# Mutating a minibinder against Type IV secretion protein Rh

The target was Type IV secretion protein Rh from *Paenibacillus*, possibly a single domain of it.

Target sequence: MVKATGEGKTVTYSYNGDGLLYERTEGDQTIRYYYDEEAKLIAEAQVTSGKAELTYAYFYDLYGQLWARQDKQTGKLEYYQLNGHGDVVGLVDEVKF

Starting binder sequence: QNDSDISVELLVELMLSTSKIFKPIAKKLGKKLSRKKLLKYMKKQFNVSKKAEKYLIEQFDIMKAQLQ

Predicted starting complex, target first:
């Protein structure tokens, strides 16, 4: 368990067996992180009163590029904007030409 | 028989499994990949409840959108 304090706030970090961030706690808010086999973030869950609820899902294209995320509580999708080189340059709630 | 609720950990396992199955098939079939075909592959690999089936269909639609 690792603690960090800044601006009068205490943030606690815990890590899984692979050394990846497992949970981040600030006050009574805890976020749990899930990863794929390539250590890419694929999901977040909020842990409240001992109960976990999925909050975000992250989607990667066939080449491993982060492509979209879904708010699991609303179902809303947000798409990452790419430049001509495939770099993420923004996040939008719909894809337009 | 399938149980009622799916834990967050099981949902994450479904996301991982879906991605693993989707990527090679999508590279091969492209736009020809259908919900029906993907669901068939997933059901051969896992014991899929009706709630999990709805989740898989949602995951597929999102992942397939990148092929458009």
């Amino acid at each position: 368990m690792v603690k960090a304090t800044g601006e009068g706030k205490t943030v606690t970090y815990s890590y899984n067996g692979d050394g990846l961030l497992y949970e981040r706690t600030e006050g009574d808010q805890t976020i749990r992180y899930y990863y794929d086999e390539e250590a890419k973030l694929i999901a977040e869950a909020q842990v409240t009163s001992g109960k976990a609820e999925l909050t975000y899902a992250y989607f990667y294209d066939l080449y491993g590029q982060l492509w979209a995320r879904q708010d699991k509580q609303t179902g809303k999708l947000e798409y990452y904007q790419l430049n001509g080189h495939g770099d993420v340059v923004g996040l939008v709630d719909e894809v337009k030409f | 028989q399938n149980d009622s609720d799916i834990s967050v950990e099981l949902l994450v396992e479904l996301m991982l499994s879906t991605s693993k199955i989707f990527k090679p098939i999508a590279k091969k079939l492209g736009k020809k990949l259908s919900r029906k075909k993907l669901l068939k592959y997933m059901k051969k690999q896992f014991n899929v409840s009706k709630k999990a089936e709805k989740y898989l269909i949602e995951q597929f639609d999102i992942m397939k959108a990148q092929l458009q």

All structures and binding outcomes were predicted from models of the complex, and none was measured.

## 1. Val8Lys and Gln66Tyr

Val8, in the binder's first helix, packed against target Tyr34, Ala52, Glu53 and Leu54. Gln66, in the third helix, touched target Asp61 and Trp67 and hydrogen-bonded to the backbone of target Leu62. With Val8Lys and Gln66Tyr, binding was predicted to be much poorer.

The variant could not be placed reliably on the target. A long, charged lysine may have fitted the valine's site badly, or tyrosine may have forfeited the hydrogen bond.

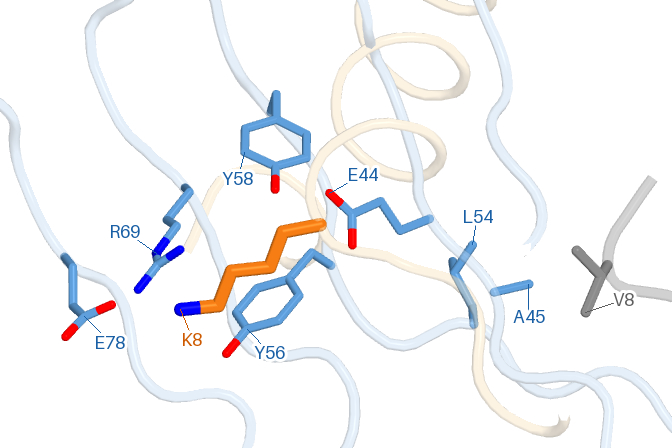
Val8Lys overlaid on the parent pose near target Leu54, Tyr56 and Tyr58, with the old side chain gray, the new one orange and target residues blue. Only one of the repeated predictions is pictured each time, with dashes for its possible hydrogen bonds; the description keeps to bonds found in a majority of the models.

## 2. Glu9Ser, Met15Ile and Glu58Ile

Binder Glu9 formed a salt bridge with target Arg32 and a hydrogen bond with Tyr34, while Met15 touched target Ala57. Glu58 hydrogen-bonded to target Gln70 and paired with Lys72. The variant's affinity was estimated to be far below that of the parent sequence.

No dependable binding mode emerged. Removing two salt bridges at once was a plausible cause, although the branched isoleucine at position 15 could also have contributed.

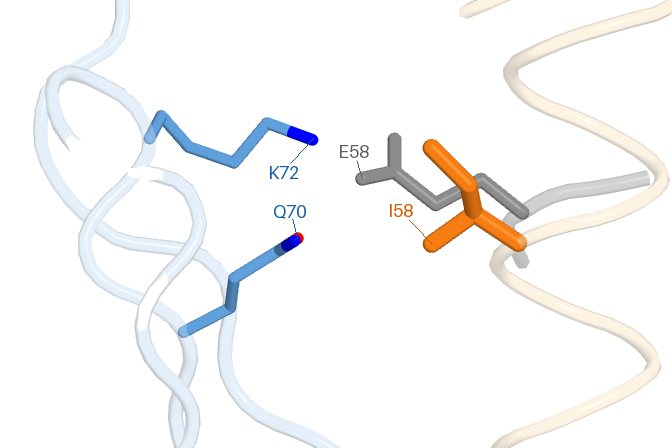
Glu58Ile overlaid on the parent pose beside target Gln70 and Lys72.

## 3. Leu11Gln and Pro24Arg

In the first helix, Leu11 only grazed target Leu54, and Pro24 had no stable target contact. Predicted binding with Leu11Gln and Pro24Arg held about level.

Gln11 packed against target Leu54, while Arg24 found no partner. Elsewhere, Lys27 lost contact with target Leu62, and Ile62 with target Trp67. These shifts may have offset one another, and the starting sequence remained the parent.

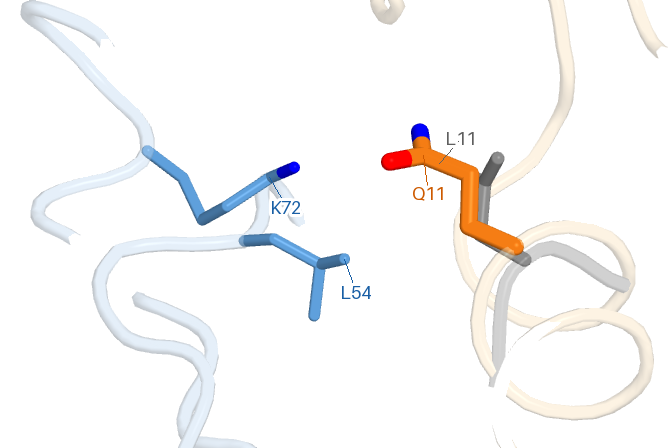
Leu11Gln with target Leu54 and Lys72.

## 4. Leu16Val and Glu58His

Binder Leu16 lay against target Asp36 and Ile42, and Glu58 engaged target Gln70 and Lys72. Following Leu16Val and Glu58His, the modelled complex showed severely impaired binding.

Its geometry was too uncertain to assign contacts. Valine has a shorter reach than leucine, and histidine cannot supply a negative charge to a lysine, so either mutation could have been responsible.

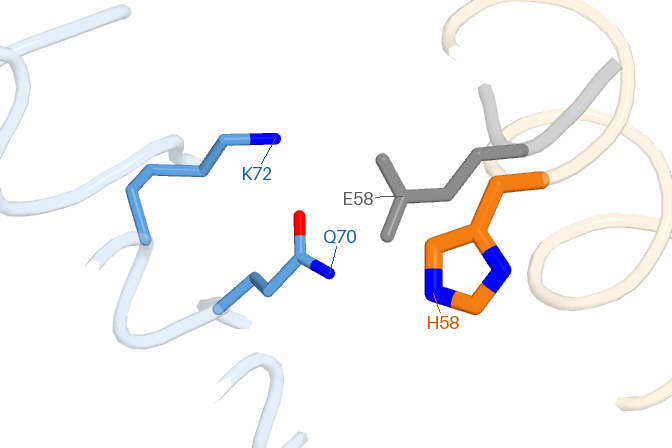
Glu58His overlaid on the parent pose beside target Gln70 and Lys72.

## 5. Leu16Ile

This mutation moved the branch point of the binder side chain touching target Asp36 and Ile42, without changing its size. The predicted outcome of Leu16Ile was a large loss of binding.

The model gave no trustworthy pose, so contacts could not explain the result. In this sequence, the interface was apparently sensitive to side-chain shape even when hydrophobicity was preserved.

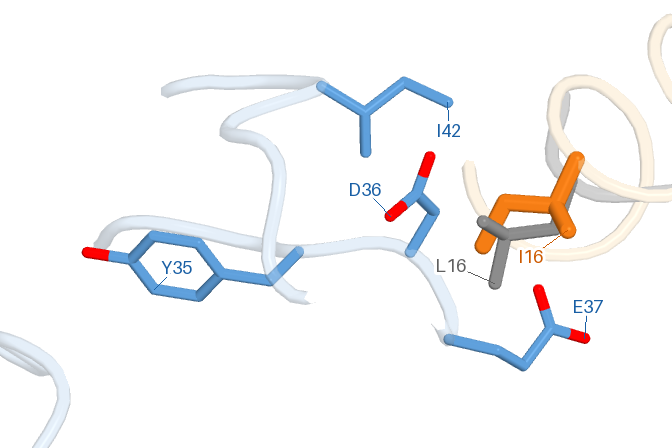
Leu16Ile among target Tyr35, Asp36, Glu37 and Ile42.

## 6. Leu16Ala and Ile62Val

Leu16 met target Asp36 and Ile42, while binder Ile62, in the third helix, sat against target Phe59, Trp67 and Leu77. With both shortened, computed binding deteriorated sharply relative to the parent sequence.

No convincing complex formed in the model. The smaller side chains probably left gaps at two separate patches, though their shares of the loss were unknown.

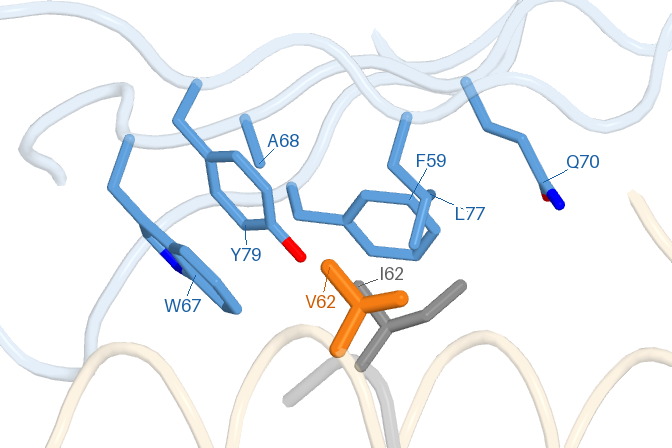
Ile62Val with target Phe59, Trp67 and Leu77.

## 7. Leu16Ile and Lys20Arg

One helical turn beyond Leu16 and its contacts with target Asp36 and Ile42, binder Lys20 packed against target Glu37 and formed a salt bridge with it. With Leu16Ile and Lys20Arg together, binding was expected to be better.

Ile16 touched target Asp36, Arg20 kept the salt bridge, and Met15 gained contact with target Ile42. Since Leu16Ile alone had fared badly, the arginine accounted for the rescue, perhaps because its guanidinium group can grip a carboxylate with two hydrogen bonds. Both mutations entered the parent sequence.

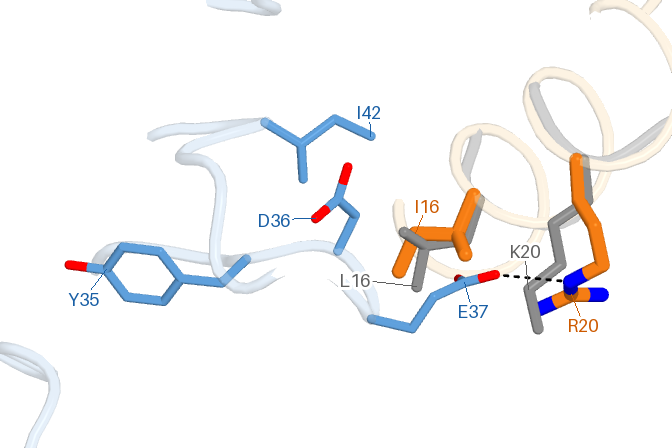
Leu16Ile and Lys20Arg near target Asp36, Glu37 and Ile42.

## 8. Ile25Leu

Ile25 lay in the binder's first helix and made no lasting contact with the target. The Ile25Leu variant's affinity was estimated to be higher than that of the parent sequence.

Leu25 made no lasting contact either, so the interface offered no explanation. Leucine favors helices more than isoleucine does and may have steadied the binder's fold. The mutation was carried forward.

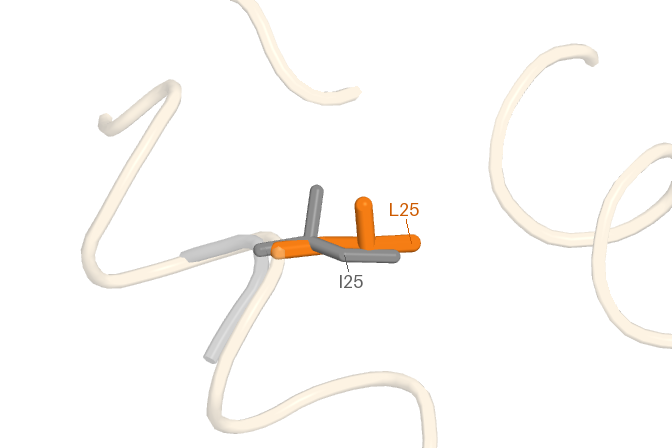
Ile25Leu, with no target residue near enough to be drawn.

## 9. Met63His and Ala65Lys

In the third helix, Met63 packed against target Phe59, and Ala65 against target Trp67. Predicted binding with Met63His and Ala65Lys worsened greatly.

The binder had no well-defined position. A long, charged lysine might not have fitted where a methyl group had met the tryptophan, but this pairing did not isolate either mutation.

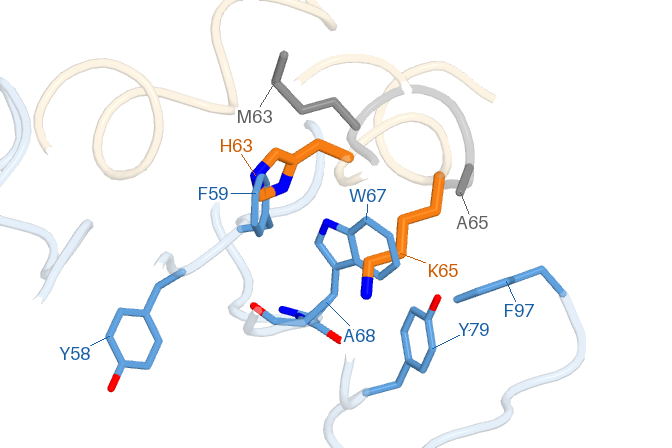
Met63His and Ala65Lys overlaid on the parent pose near target Phe59 and Trp67.

## 10. Val8Thr, Ala26Gly and Lys27Tyr

Binder Val8 occupied the patch formed by target Tyr34, Ala52, Glu53 and Leu54, while Ala26 and Lys27 both touched target Leu62. Following the three mutations, the complex was predicted to show much weaker binding.

No reliable contacts could be read. Threonine put a hydroxyl into a largely nonpolar site, glycine tends to loosen helices, and tyrosine added a bulky ring. Any of these could have mattered.

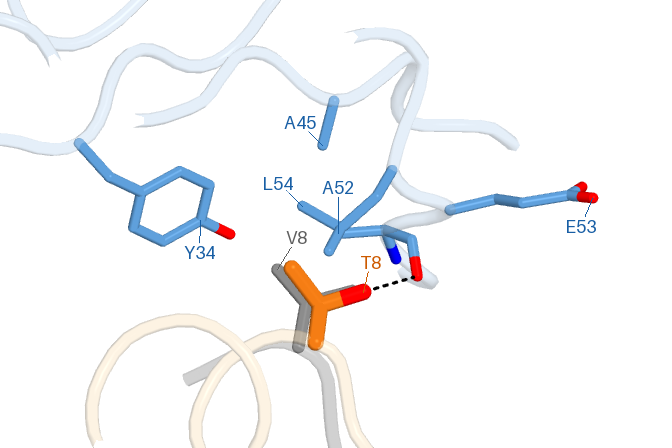
Val8Thr with target Tyr34, Ala52, Glu53 and Leu54.

## 11. Val8Thr and Met15Phe

Here the same mutation at Val8, beside target Tyr34 and Leu54, accompanied one at Met15, which touched target Ile42 and Ala57. The computed outcome was a major loss of binding.

The pose was again unresolved, and the rigid phenylalanine may have crowded its site. Every variant with a polar residue at position 8 had fared badly, suggesting a need for nonpolar packing there, although each had carried other mutations.

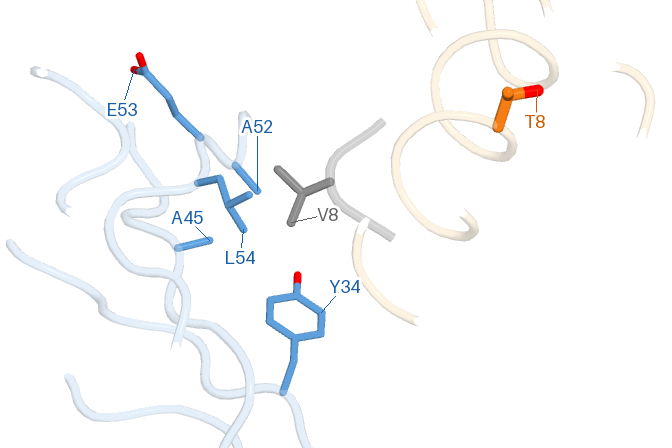
Val8Thr overlaid on the parent pose near target Tyr34, Ala52 and Leu54.

## 12. Tyr55Val

Tyr55, in the binder's third helix, had no persistent target partner. With Tyr55Val, predicted binding held steady against the parent sequence.

Val55 also stayed clear of the target. Ile16 lost contact with target Glu37, and Gln68 with target Phe97, apparently at little cost. The aromatic ring seemed dispensable, but the mutation was not retained.

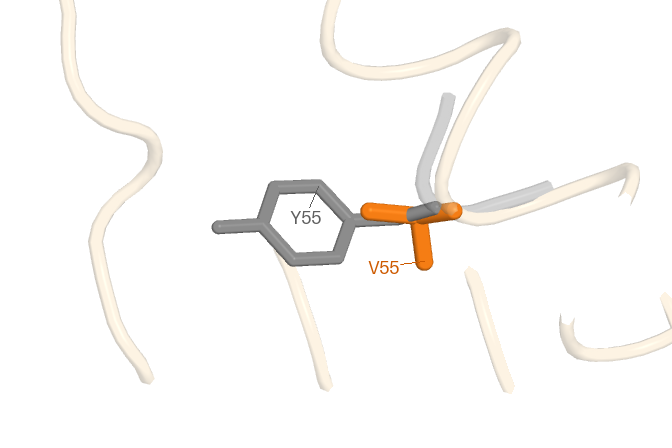
Tyr55Val, with no target residue within drawing range.

## 13. Ile16Glu, Ala26Tyr and Leu67Phe

Binder Ile16 packed against target Asp36 and Glu37. Ala26 touched target Leu62, which binder Leu67 only brushed. With all three replaced, binding was likely to be far poorer, according to the model.

Tyr26 and Phe67 both packed against target Leu62. Glu16 still touched target Asp36 but brought its negative charge close to Glu37, making repulsion a likely contributor. Gln66 also lost its hydrogen bond to the target backbone, and Glu9 and Gln68 lost their packing on target Tyr34 and Phe97, respectively.

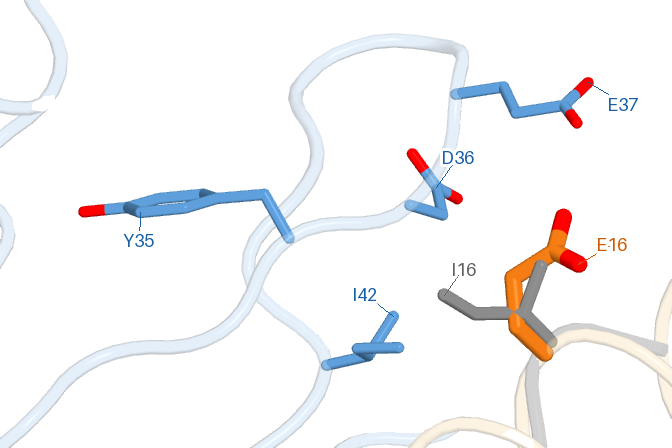
Ile16Glu among target Tyr35, Asp36, Glu37 and Ile42.

## 14. Ile62Tyr and Met63Ser

Binder Ile62 contacted target Phe59 and Leu77, and its neighbor Met63 also rested on Phe59. The variant's estimated affinity fell well below that of the parent sequence.

The model did not settle on a credible arrangement. Tyrosine may have been too large for the hydrophobic site, and serine too small to cover the phenylalanine ring.

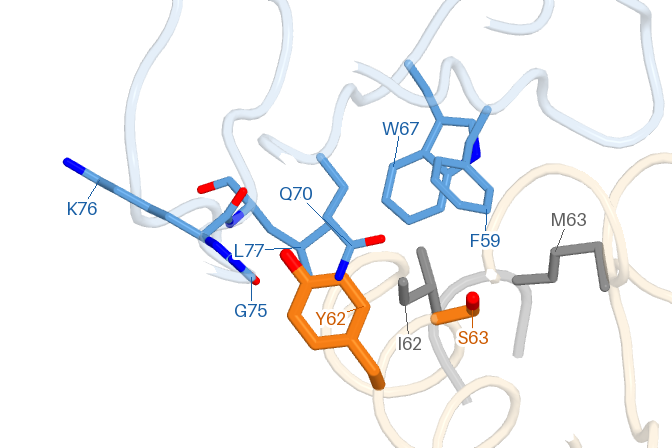
Ile62Tyr and Met63Ser overlaid on the parent pose near target Phe59, Trp67 and Leu77.

## 15. Glu9Met, Ile16Ala and Lys23Pro

Along the first helix, Glu9 engaged target Arg32 and Tyr34, Ile16 touched target Asp36 and Glu37, and Lys23 lay on target Leu62. Modelled binding with the three mutations worsened drastically.

The binder's placement was uncertain. Proline, which lacks a backbone amide hydrogen, may have distorted the helix, especially next to Pro24. Alanine also removed packing surface, and methionine could not form the salt bridge.

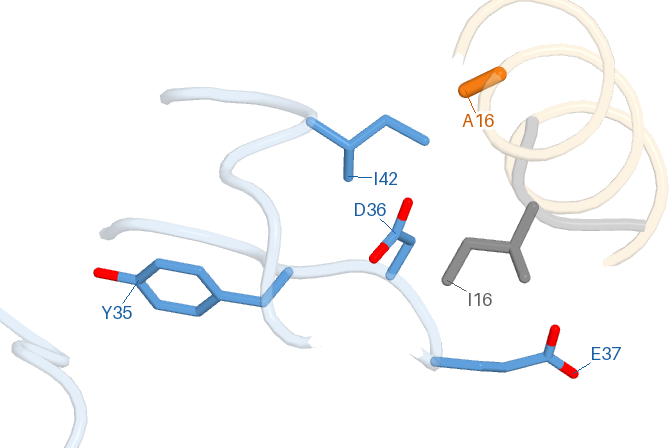
Ile16Ala overlaid on the parent pose near target Asp36, Glu37 and Ile42.

## 16. Leu11Gln, Met15Leu and Met63His

Binder Leu11 made only glancing contact with target Leu54, Met15 touched target Ile42 and Ala57, and Met63 lay on target Phe59. Following the three mutations, the complex showed improved predicted binding.

Gln11 packed against target Leu54, Leu15 against Ala57 and Phe59, and His63 against Phe59. Shared coverage of that ring may have helped, though no single mutation could be credited. The gain came despite Glu9 losing its contacts with target Arg32 and Tyr34. The tolerance of His63 here also cast suspicion on Ala65Lys in variant 9. All three mutations joined the parent sequence.

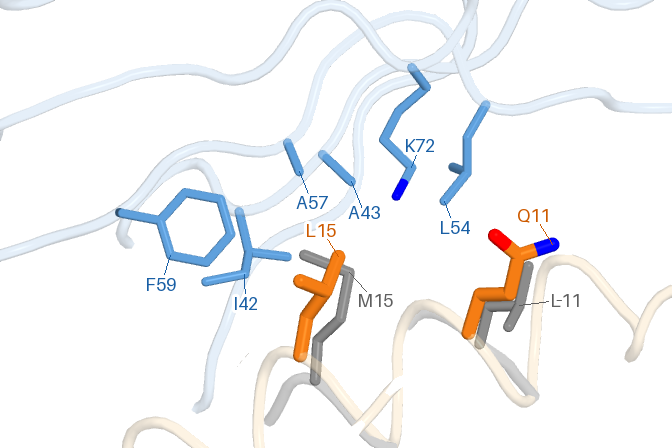
Met15Leu and Leu11Gln near target Ile42, Leu54, Ala57 and Phe59.

## 17. Ile16Met and Ile62Leu

Binder Ile16 packed against target Asp36 and Ile42, and Ile62 against target Phe59, Trp67 and Leu77. The expected outcome of Ile16Met with Ile62Leu was a steep loss of binding.

No dependable pose remained. Both replacements were hydrophobic and similar in size to isoleucine, suggesting that shape mattered at one or both sites.

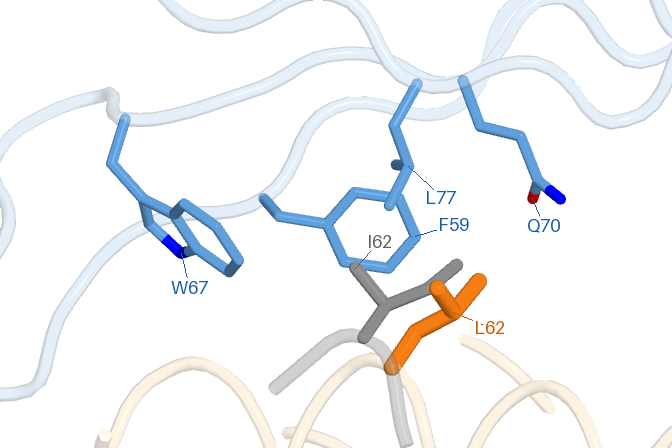
Ile62Leu with target Phe59, Trp67, Gln70 and Leu77.

## 18. Gln11Leu and Val12Tyr

Binder Gln11 rested on target Leu54, and Val12 on target Tyr34. With Gln11Leu and Val12Tyr, predicted binding deteriorated severely relative to the parent sequence.

The complex could not be modelled with confidence. Leucine had been tolerated at position 11 in earlier parents, so crowding between the new tyrosine and target Tyr34 was the likelier cause.

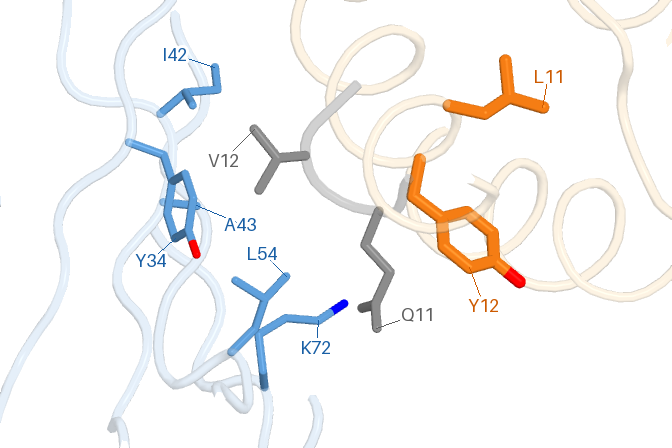
Val12Tyr and Gln11Leu overlaid on the parent pose near target Tyr34, Ile42 and Leu54.

## What the predictions favored

Variant 16 was the best design, carrying Leu11Gln, Met15Leu, Leu16Ile, Lys20Arg, Ile25Leu and Met63His. Its interface was modelled with confidence, and its predicted binding was far better than that of the starting binder.

Final binder sequence: QNDSDISVELQVELLISTSRIFKPLAKKLGKKLSRKKLLKYMKKQFNVSKKAEKYLIEQFDIHKAQLQ

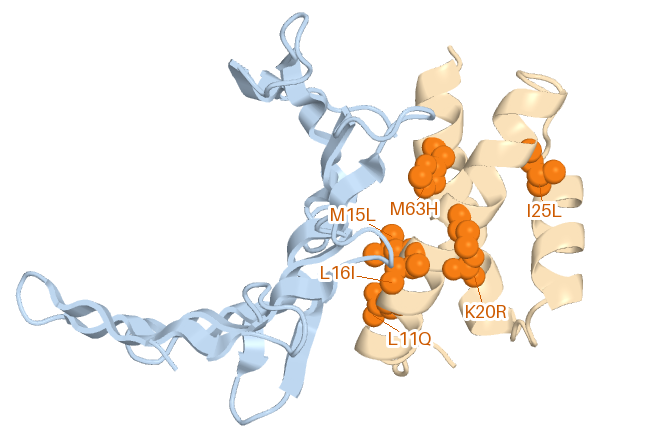
The final complex, with the target pale blue, the binder pale orange and side chains that differ from the start shown as orange spheres.

In the first helix, the predictions favored compact nonpolar residues at binder positions 8 and 12 against target Tyr34, with Gln11 on Leu54 and Leu15 on Ala57 and Phe59. Position 16 suited a branched aliphatic residue, with isoleucine favored only alongside Arg20 and its salt bridge to target Glu37. Binder Phe22, Lys23, Ala26 and Lys27 surrounded target Leu62, and leucine was preferred at position 25, away from the interface.

In the third helix, the favored arrangement placed Ile62 against target Phe59, Trp67 and Leu77, His63 on Phe59, and the small Ala65 on Trp67. Glu58 supplied polar contacts to target Gln70 and Lys72, and Gln66 a hydrogen bond to the backbone of target Leu62.

The predictions disfavored polar residues at binder position 8, bulk at 12 or 65, small or acidic residues at 16, glycine or added proline in the first helix, and replacement of Glu58 or Ile62. These cautions came from combined mutations, so they were weaker evidence about any single position.